# Tracing replacements in a nanobody against an HMA domain-containing protein

The target is an HMA domain-containing protein from Bacteroidota.

Target sequence: MTLRIKIKNCTDCKMSITKEPEAVEAFINSKEKIEVETNDQEDNISINIGKNEDGTIYVQIWDALKTEYVIYKDGKNLFEEYL

Starting nanobody, numbered sequentially along its chain: EVQLVESGGGVVQPGGSLRLSCAASGFTVSDYDMYWYRQAAGIERELIASIVTEGYTAYVKSVKGRFTISRDNSENTMYLQMNSLRAEDTGLYYCAKNSLISLGPGEPVGSSDKYWGQGTLVTVSS

Every structure and binding outcome here comes from computation rather than experiment.

## Trial 1: V52T/G55D/S102Q

Q: Binder Val52 in CDR2 grazes target Pro21, Glu22 and Ala23, while binder Gly55 (CDR2) and Ser102 (CDR3) have no lasting contacts. What do you predict V52T/G55D/S102Q does to target engagement?

A: Probably no change, so the starting design remains the parent sequence. Thr52 grazes the same residues, and Asp55 and Gln102 find no regular partner, leaving the interface much as it was.

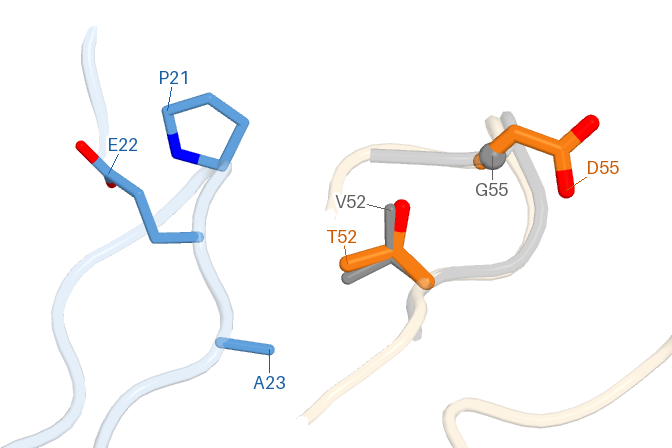
V52T and G55D near target Pro21, Glu22 and Ala23, with old side chains gray, new ones orange and target residues blue. Here and below, any dashes link polar atoms that lie close in one sampled model; the text counts only contacts that most of the models share.

## Trial 2: G106W/V109L

Q: In CDR3, Gly106 brushes target Trp62 and Val109 brushes target Gln60. Were the binder to carry G106W/V109L, how would it fare?

A: Likely worse than the parent sequence. No reliable binding arrangement emerges, so new contacts cannot be read. Both replacements add bulk, which this part of the loop may not accommodate.

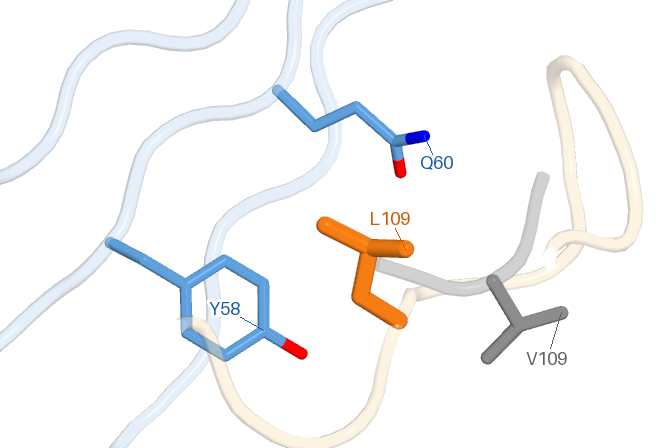
V109L with target Tyr58 and Gln60.

## Trial 3: V52T/S102Q/S112M

Q: Binder Ser112 in CDR3 hydrogen-bonds to target Asn52 through both backbone and side chain; binder Val52 and Ser102 touch little or nothing. Is V52T/S102Q/S112M expected to enhance or reduce affinity?

A: It is expected to do neither, and is not kept. Met112 retains the backbone bond and lies against target Thr18 and Tyr58, while Gln102 meets target Trp62. Losses may offset these gains: the serine's side-chain bond, binder Leu47's contact with target Val24, and binder Gly110's bond to target Gln60.

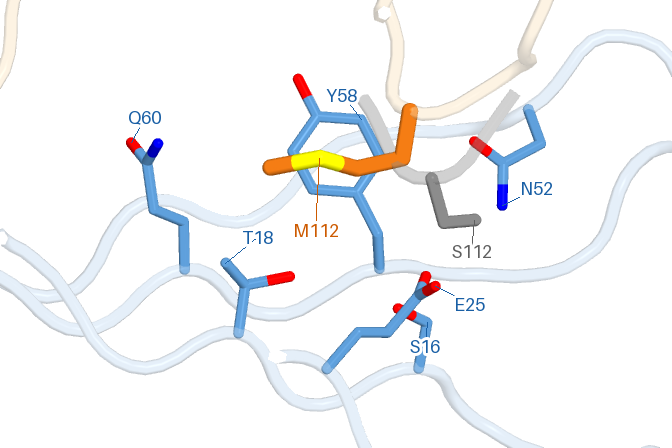
S112M among target Thr18, Glu25, Asn52 and Tyr58.

## Trial 4: S50R/D113R

Q: Ser50 in CDR2 hydrogen-bonds to the backbone of target Glu22. Asp113 in CDR3 bonds to target Asn52 and the Glu53 backbone, close to the negative charges of target Glu53 and Asp54. What verdict would you give S50R/D113R?

A: Very unfavourable; predicted binding falls sharply, and the binder cannot be placed with confidence. Arginine might seem to suit an acidic surface, but its long side chain may be unable to reproduce the close hydrogen bonds of serine or aspartate.

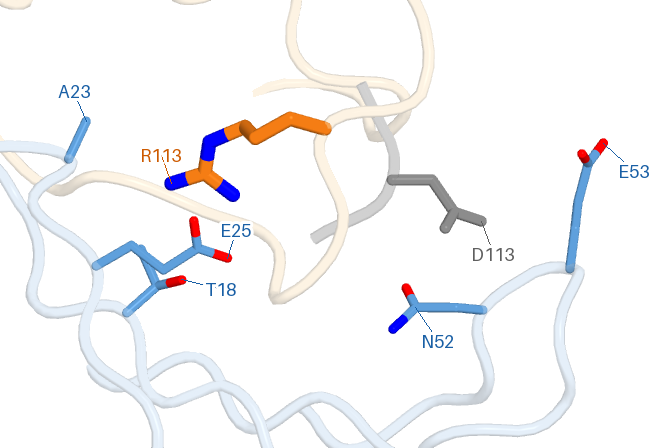
D113R laid onto the parent sequence's pose, with target Glu25, Asn52 and Glu53.

## Trial 5: L100I/S111Y

Q: In CDR3, Leu100 has no stable target contact and Ser111 rests on target Tyr58. What consequence do you predict for L100I/S111Y?

A: Probably weaker engagement. The modelled complex is too uncertain to show why, though a tyrosine ring may not fit where the small serine sits.

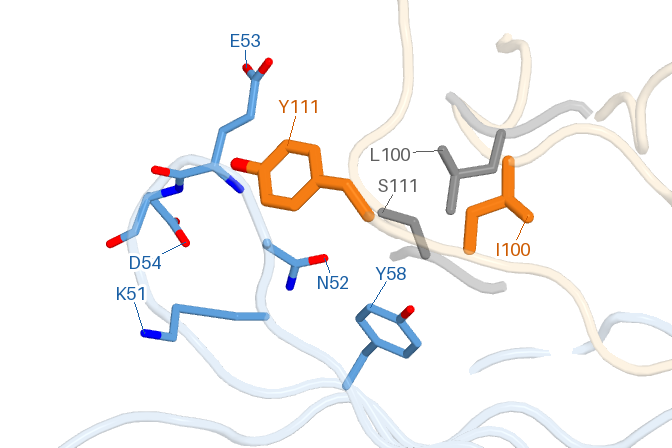
S111Y and L100I laid onto the parent sequence's pose, near target Asn52, Glu53 and Tyr58.

## Trial 6: Y56N/G106Y

Q: Tyr56 in CDR2 lies against target Pro21, and binder Gly106 skims target Trp62. How would a binder carrying Y56N/G106Y compare with the parent sequence?

A: Likely far worse, with no dependable pose. Aromatic rings pack well against proline, so removing Tyr56 may be costly, as may replacing the flexible glycine. This trial cannot separate the two.

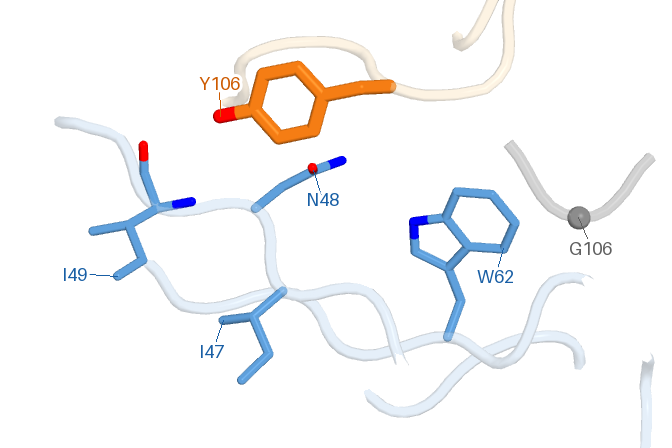
G106Y laid onto the parent sequence's pose, near target Asn48 and Trp62.

## Trial 7: G106L/S112N

Q: Binder Gly106 lightly touches target Trp62, and binder Ser112 bonds to target Asn52. Should G106L/S112N be affinity-enhancing or affinity-reducing?

A: Expected to be reducing. The binder's placement is uncertain. Asparagine can still form hydrogen bonds, so suspicion leans toward losing Gly106, a feature shared with two earlier setbacks.

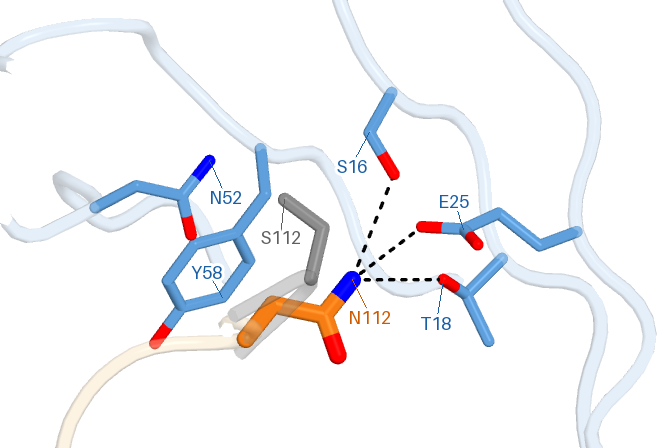
S112N with target Thr18, Glu25, Asn52 and Tyr58.

## Trial 8: S50T/G106P/S111D

Q: Binder Ser50, Gly106 and Ser111 respectively bond to target Glu22, brush Trp62 and rest on Tyr58. What is your verdict on S50T/G106P/S111D?

A: Strongly unfavourable; computed binding drops steeply, leaving no trustworthy complex. Any of the three could contribute: threonine adds a branch beside a hydrogen bond, proline restricts the loop, and aspartate brings negative charge toward an acidic target.

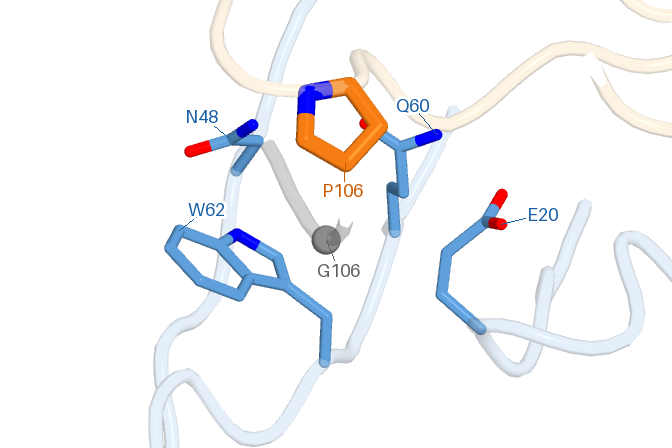
G106P laid onto the parent sequence's pose, with target Glu20, Asn48, Gln60 and Trp62.

## Trial 9: E107I/D113E

Q: In CDR3, Glu107 just reaches target Trp62, while Asp113 bonds to target Asn52 and Glu53. What do you predict for engagement after E107I/D113E?

A: Probably weaker engagement. There is no convincing pose to inspect. Glutamate keeps the negative charge while lengthening the side chain, perhaps disturbing a bond without relieving repulsion; Ile107 may also contribute.

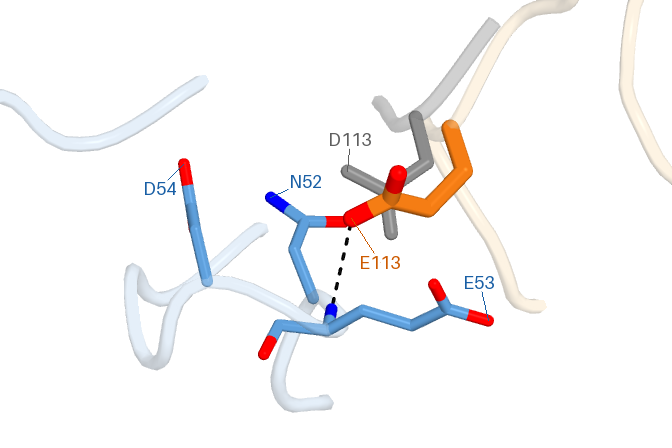
D113E beside target Asn52, Glu53 and Asp54.

## Trial 10: Y35I/S112N/D113T

Q: Tyr35 in CDR1 rests on target Ala23. Binder Ser112 and Asp113 hold target Asn52, the latter also Glu53. With Y35I/S112N/D113T, how would the binder fare?

A: Likely on par with the parent sequence, which stays. Asn112 bonds to target Lys51, Asn52 and Glu53, Thr113 bonds to target Glu53, and binder Pro105 reaches target Trp62 and Ala64. However, Ile35 loses touch with the target, and binder Gly110 and Ser111 each give up a contact, so the changes may cancel.

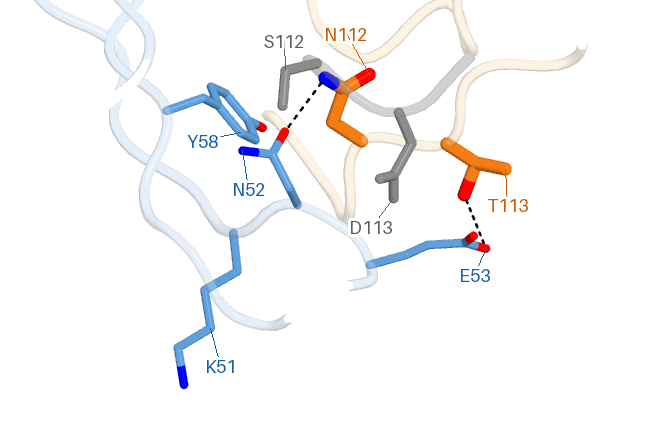
S112N and D113T with target Lys51, Asn52, Glu53 and Tyr58, the old binder laid onto the new pose.

## Trial 11: V52T/I101P/S112M

Q: Binder Val52 skims target Pro21 through Ala23, Ile101 in CDR3 has no regular partner, and binder Ser112 bonds to target Asn52. Is V52T/I101P/S112M expected to enhance or reduce affinity?

A: Expected to enhance it, and this becomes the parent sequence. Thr52 settles against target Glu22, and Met112 spans target Thr18, Glu25 and Tyr58. Binder Gly106 gains a backbone bond to target Asn48, though other contacts lapse, including binder Tyr37's bond to target Glu25. Trial 3 has S102Q in place of I101P and shows no gain, which suggests that proline helps shape the loop in this combination.

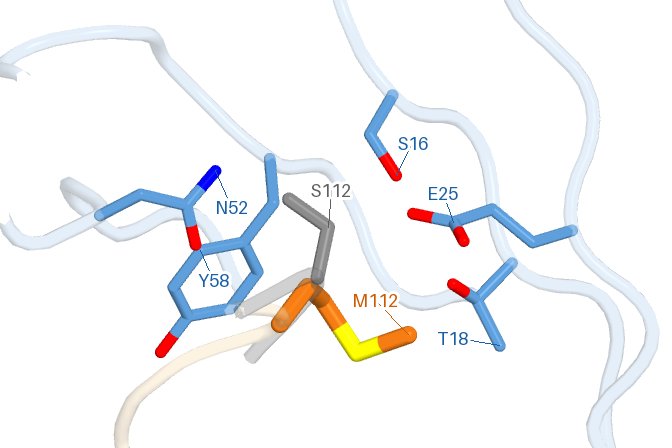
S112M beside target Thr18, Glu25, Asn52 and Tyr58.

## Trial 12: G106W/D113R

Q: Binder Gly106 now bonds to target Asn48, while binder Asp113 contacts target Asn52 and bonds to the Glu53 backbone. What verdict would you give G106W/D113R?

A: Unfavourable; predicted binding goes down. Trp106 meets target Ser46, and Arg113 forms a salt bridge with target Glu53, but both old hydrogen bonds disappear. Binder Tyr35's bond to target Ala23 and the packing of binder Thr52 and Ala58 on target Glu22 also go. The new contacts apparently cannot repay these losses.

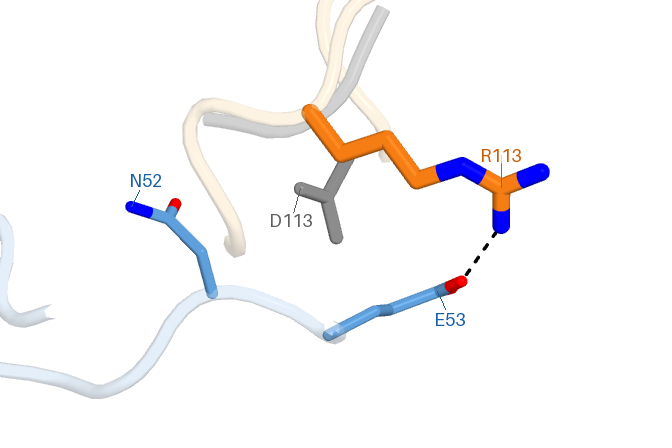
D113R with target Asn52 and Glu53.

## Trial 13: L100Y/S102Q

Q: Neither Leu100 nor Ser102 in CDR3 touches the target consistently. What consequence do you predict for L100Y/S102Q?

A: Probably much stronger engagement, and both replacements join the parent sequence. Gln102 lies against target Trp62, while Tyr100 has no steady partner. The backbone bond to target Tyr58 passes from binder Gly110 to Val109, suggesting that the loop resettles. These contacts hardly explain so large a gain. Gln102 also reaches target Trp62 in the neutral Trial 3, so Tyr100 or the neighbouring Pro101 may matter.

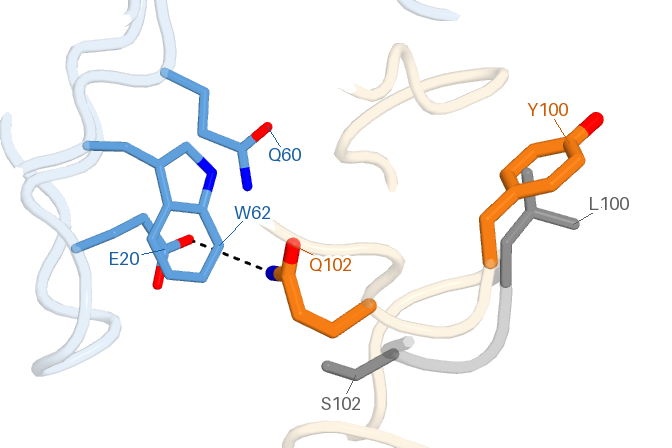
S102Q and L100Y with target Glu20, Gln60 and Trp62.

## Trial 14: E54G/N98Q

Q: Glu54 in CDR2 and Asn98 in CDR3 both lack lasting target contacts. Were the binder to carry E54G/N98Q, how would it fare?

A: Likely better than the parent sequence, which it replaces. Neither new residue touches the target steadily, so contacts do not explain the gain. Removing a negative charge may ease long-range repulsion from the acidic target.

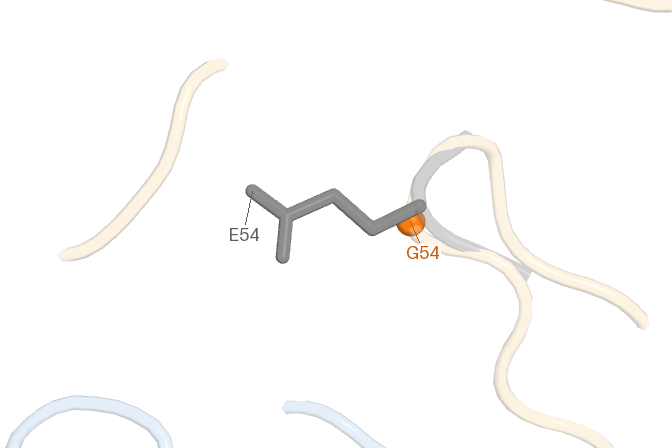
E54G, with no target residue close enough to be drawn.

## Trial 15: P105L/M112N

Q: In CDR3, Pro105 now nestles against target Trp62, Ala64 and Leu65. Binder Met112 covers target Thr18, Tyr58 and Gln60, with a backbone bond to Asn52. Should P105L/M112N enhance or reduce affinity?

A: Expected to reduce it greatly. Leu105 retains only target Trp62. Asn112 keeps target Asn52 and Tyr58 and bonds to Glu25, but gives up Thr18 and Gln60. Binder Lys61 also loses its salt bridge to target Glu80. Reduced nonpolar packing at either replaced position is a plausible cause.

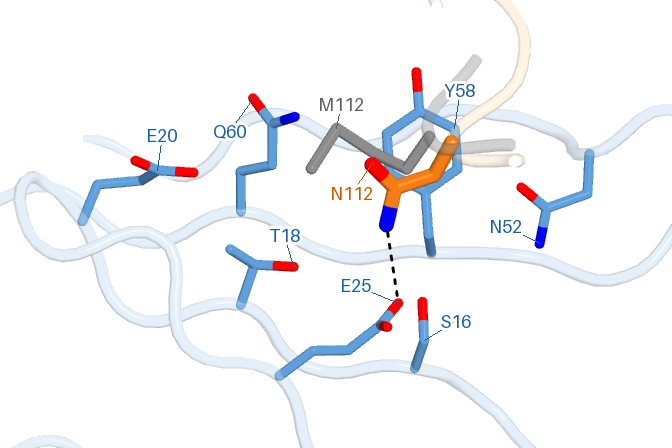
M112N among target Thr18, Glu25, Asn52, Tyr58 and Gln60.

## Trial 16: Y56V/D113S

Q: Binder Tyr56 now rests on target Pro21 and Thr67 and bonds to the Leu65 backbone. Binder Asp113 lies against target Asn52 and Glu53, bonding to the latter's backbone. What is your verdict on Y56V/D113S?

A: Very unfavourable; modelled binding falls a long way. Val56 only grazes target Pro21 and Glu22, whereas Ser113 makes hydrogen bonds to target Asn52 and Glu53. Since a small polar residue at binder position 113 is tolerated in Trial 10, the missing tyrosine is the likelier cause.

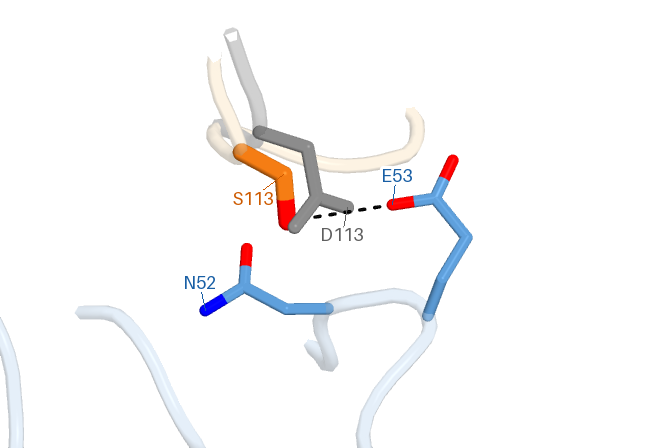
D113S beside target Asn52 and Glu53.

## Trial 17: Y56M/K114Y

Q: Binder Tyr56 engages target Pro21, Leu65 and Thr67, and Lys114 in CDR3 forms a salt bridge with target Glu25. What do you predict for Y56M/K114Y?

A: Probably much weaker engagement. Met56 lies against target Pro21, Glu22 and Thr67 but lacks the hydroxyl to bond with Leu65. Tyr114 scarcely reaches target Glu25. Packing alone seems unable to make up for the lost hydrogen bond and salt bridge, though their separate costs are unknown.

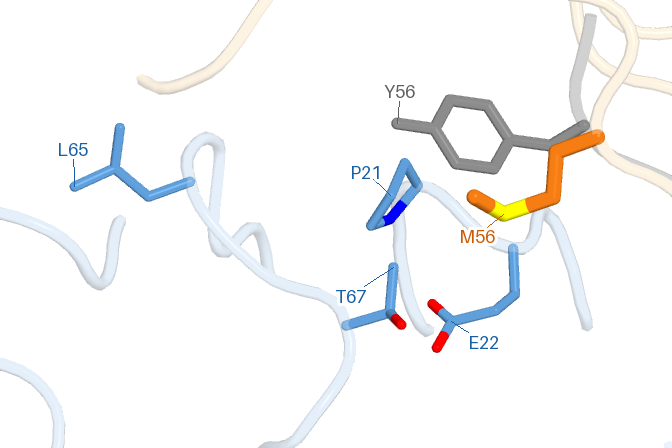
Y56M with target Pro21, Glu22, Leu65 and Thr67.

## The best design and what this target wants

The best design comes from Trial 14. It carries V52T/E54G/N98Q/L100Y/I101P/S102Q/S112M and is predicted to bind far better than the start, with a confidently modelled interface.

Final sequence: EVQLVESGGGVVQPGGSLRLSCAASGFTVSDYDMYWYRQAAGIERELIASITTGGYTAYVKSVKGRFTISRDNSENTMYLQMNSLRAEDTGLYYCAKQSYPQLGPGEPVGSMDKYWGQGTLVTVSS

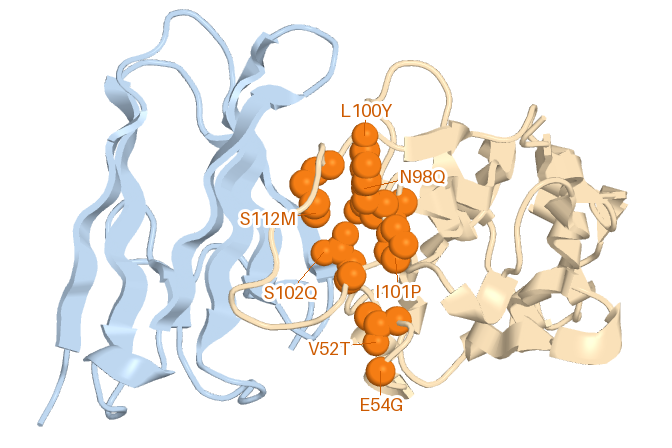
The whole final complex, target pale blue and binder pale orange, with side chains that differ from the start as orange spheres.

In CDR3, the predictions favour a flexible nonpolar Met112 across target strand residues Thr18, Tyr58 and Gln60, a compact Pro105 against target Trp62, Ala64 and Leu65, and a positive Lys114 opposite target Glu25. In CDR2, they favour Tyr56, with a ring for target Pro21 and a hydroxyl for the Leu65 backbone, and a small Ser50 bonding to target Glu22.

The binder's framework also carries the modelled interface, although no trial tests it. Tyr37 bonds to target Glu25, nonpolar Leu47 and Val60 meet target Tyr82, and Lys61 and Lys64 hold the target's tail from Glu80 to Leu83.

The predictions argue for keeping binder Gly106 and a short polar residue at position 113. Every variant that replaces that glycine or lengthens Asp113 fares worse, even with a new salt bridge, as does every variant replacing binder Ser50, Tyr56 or Ser111. Each improvement includes a position with no steady target contact, so such positions deserve exploring too. Because all replacements come in groups, these preferences for individual residues remain inferences.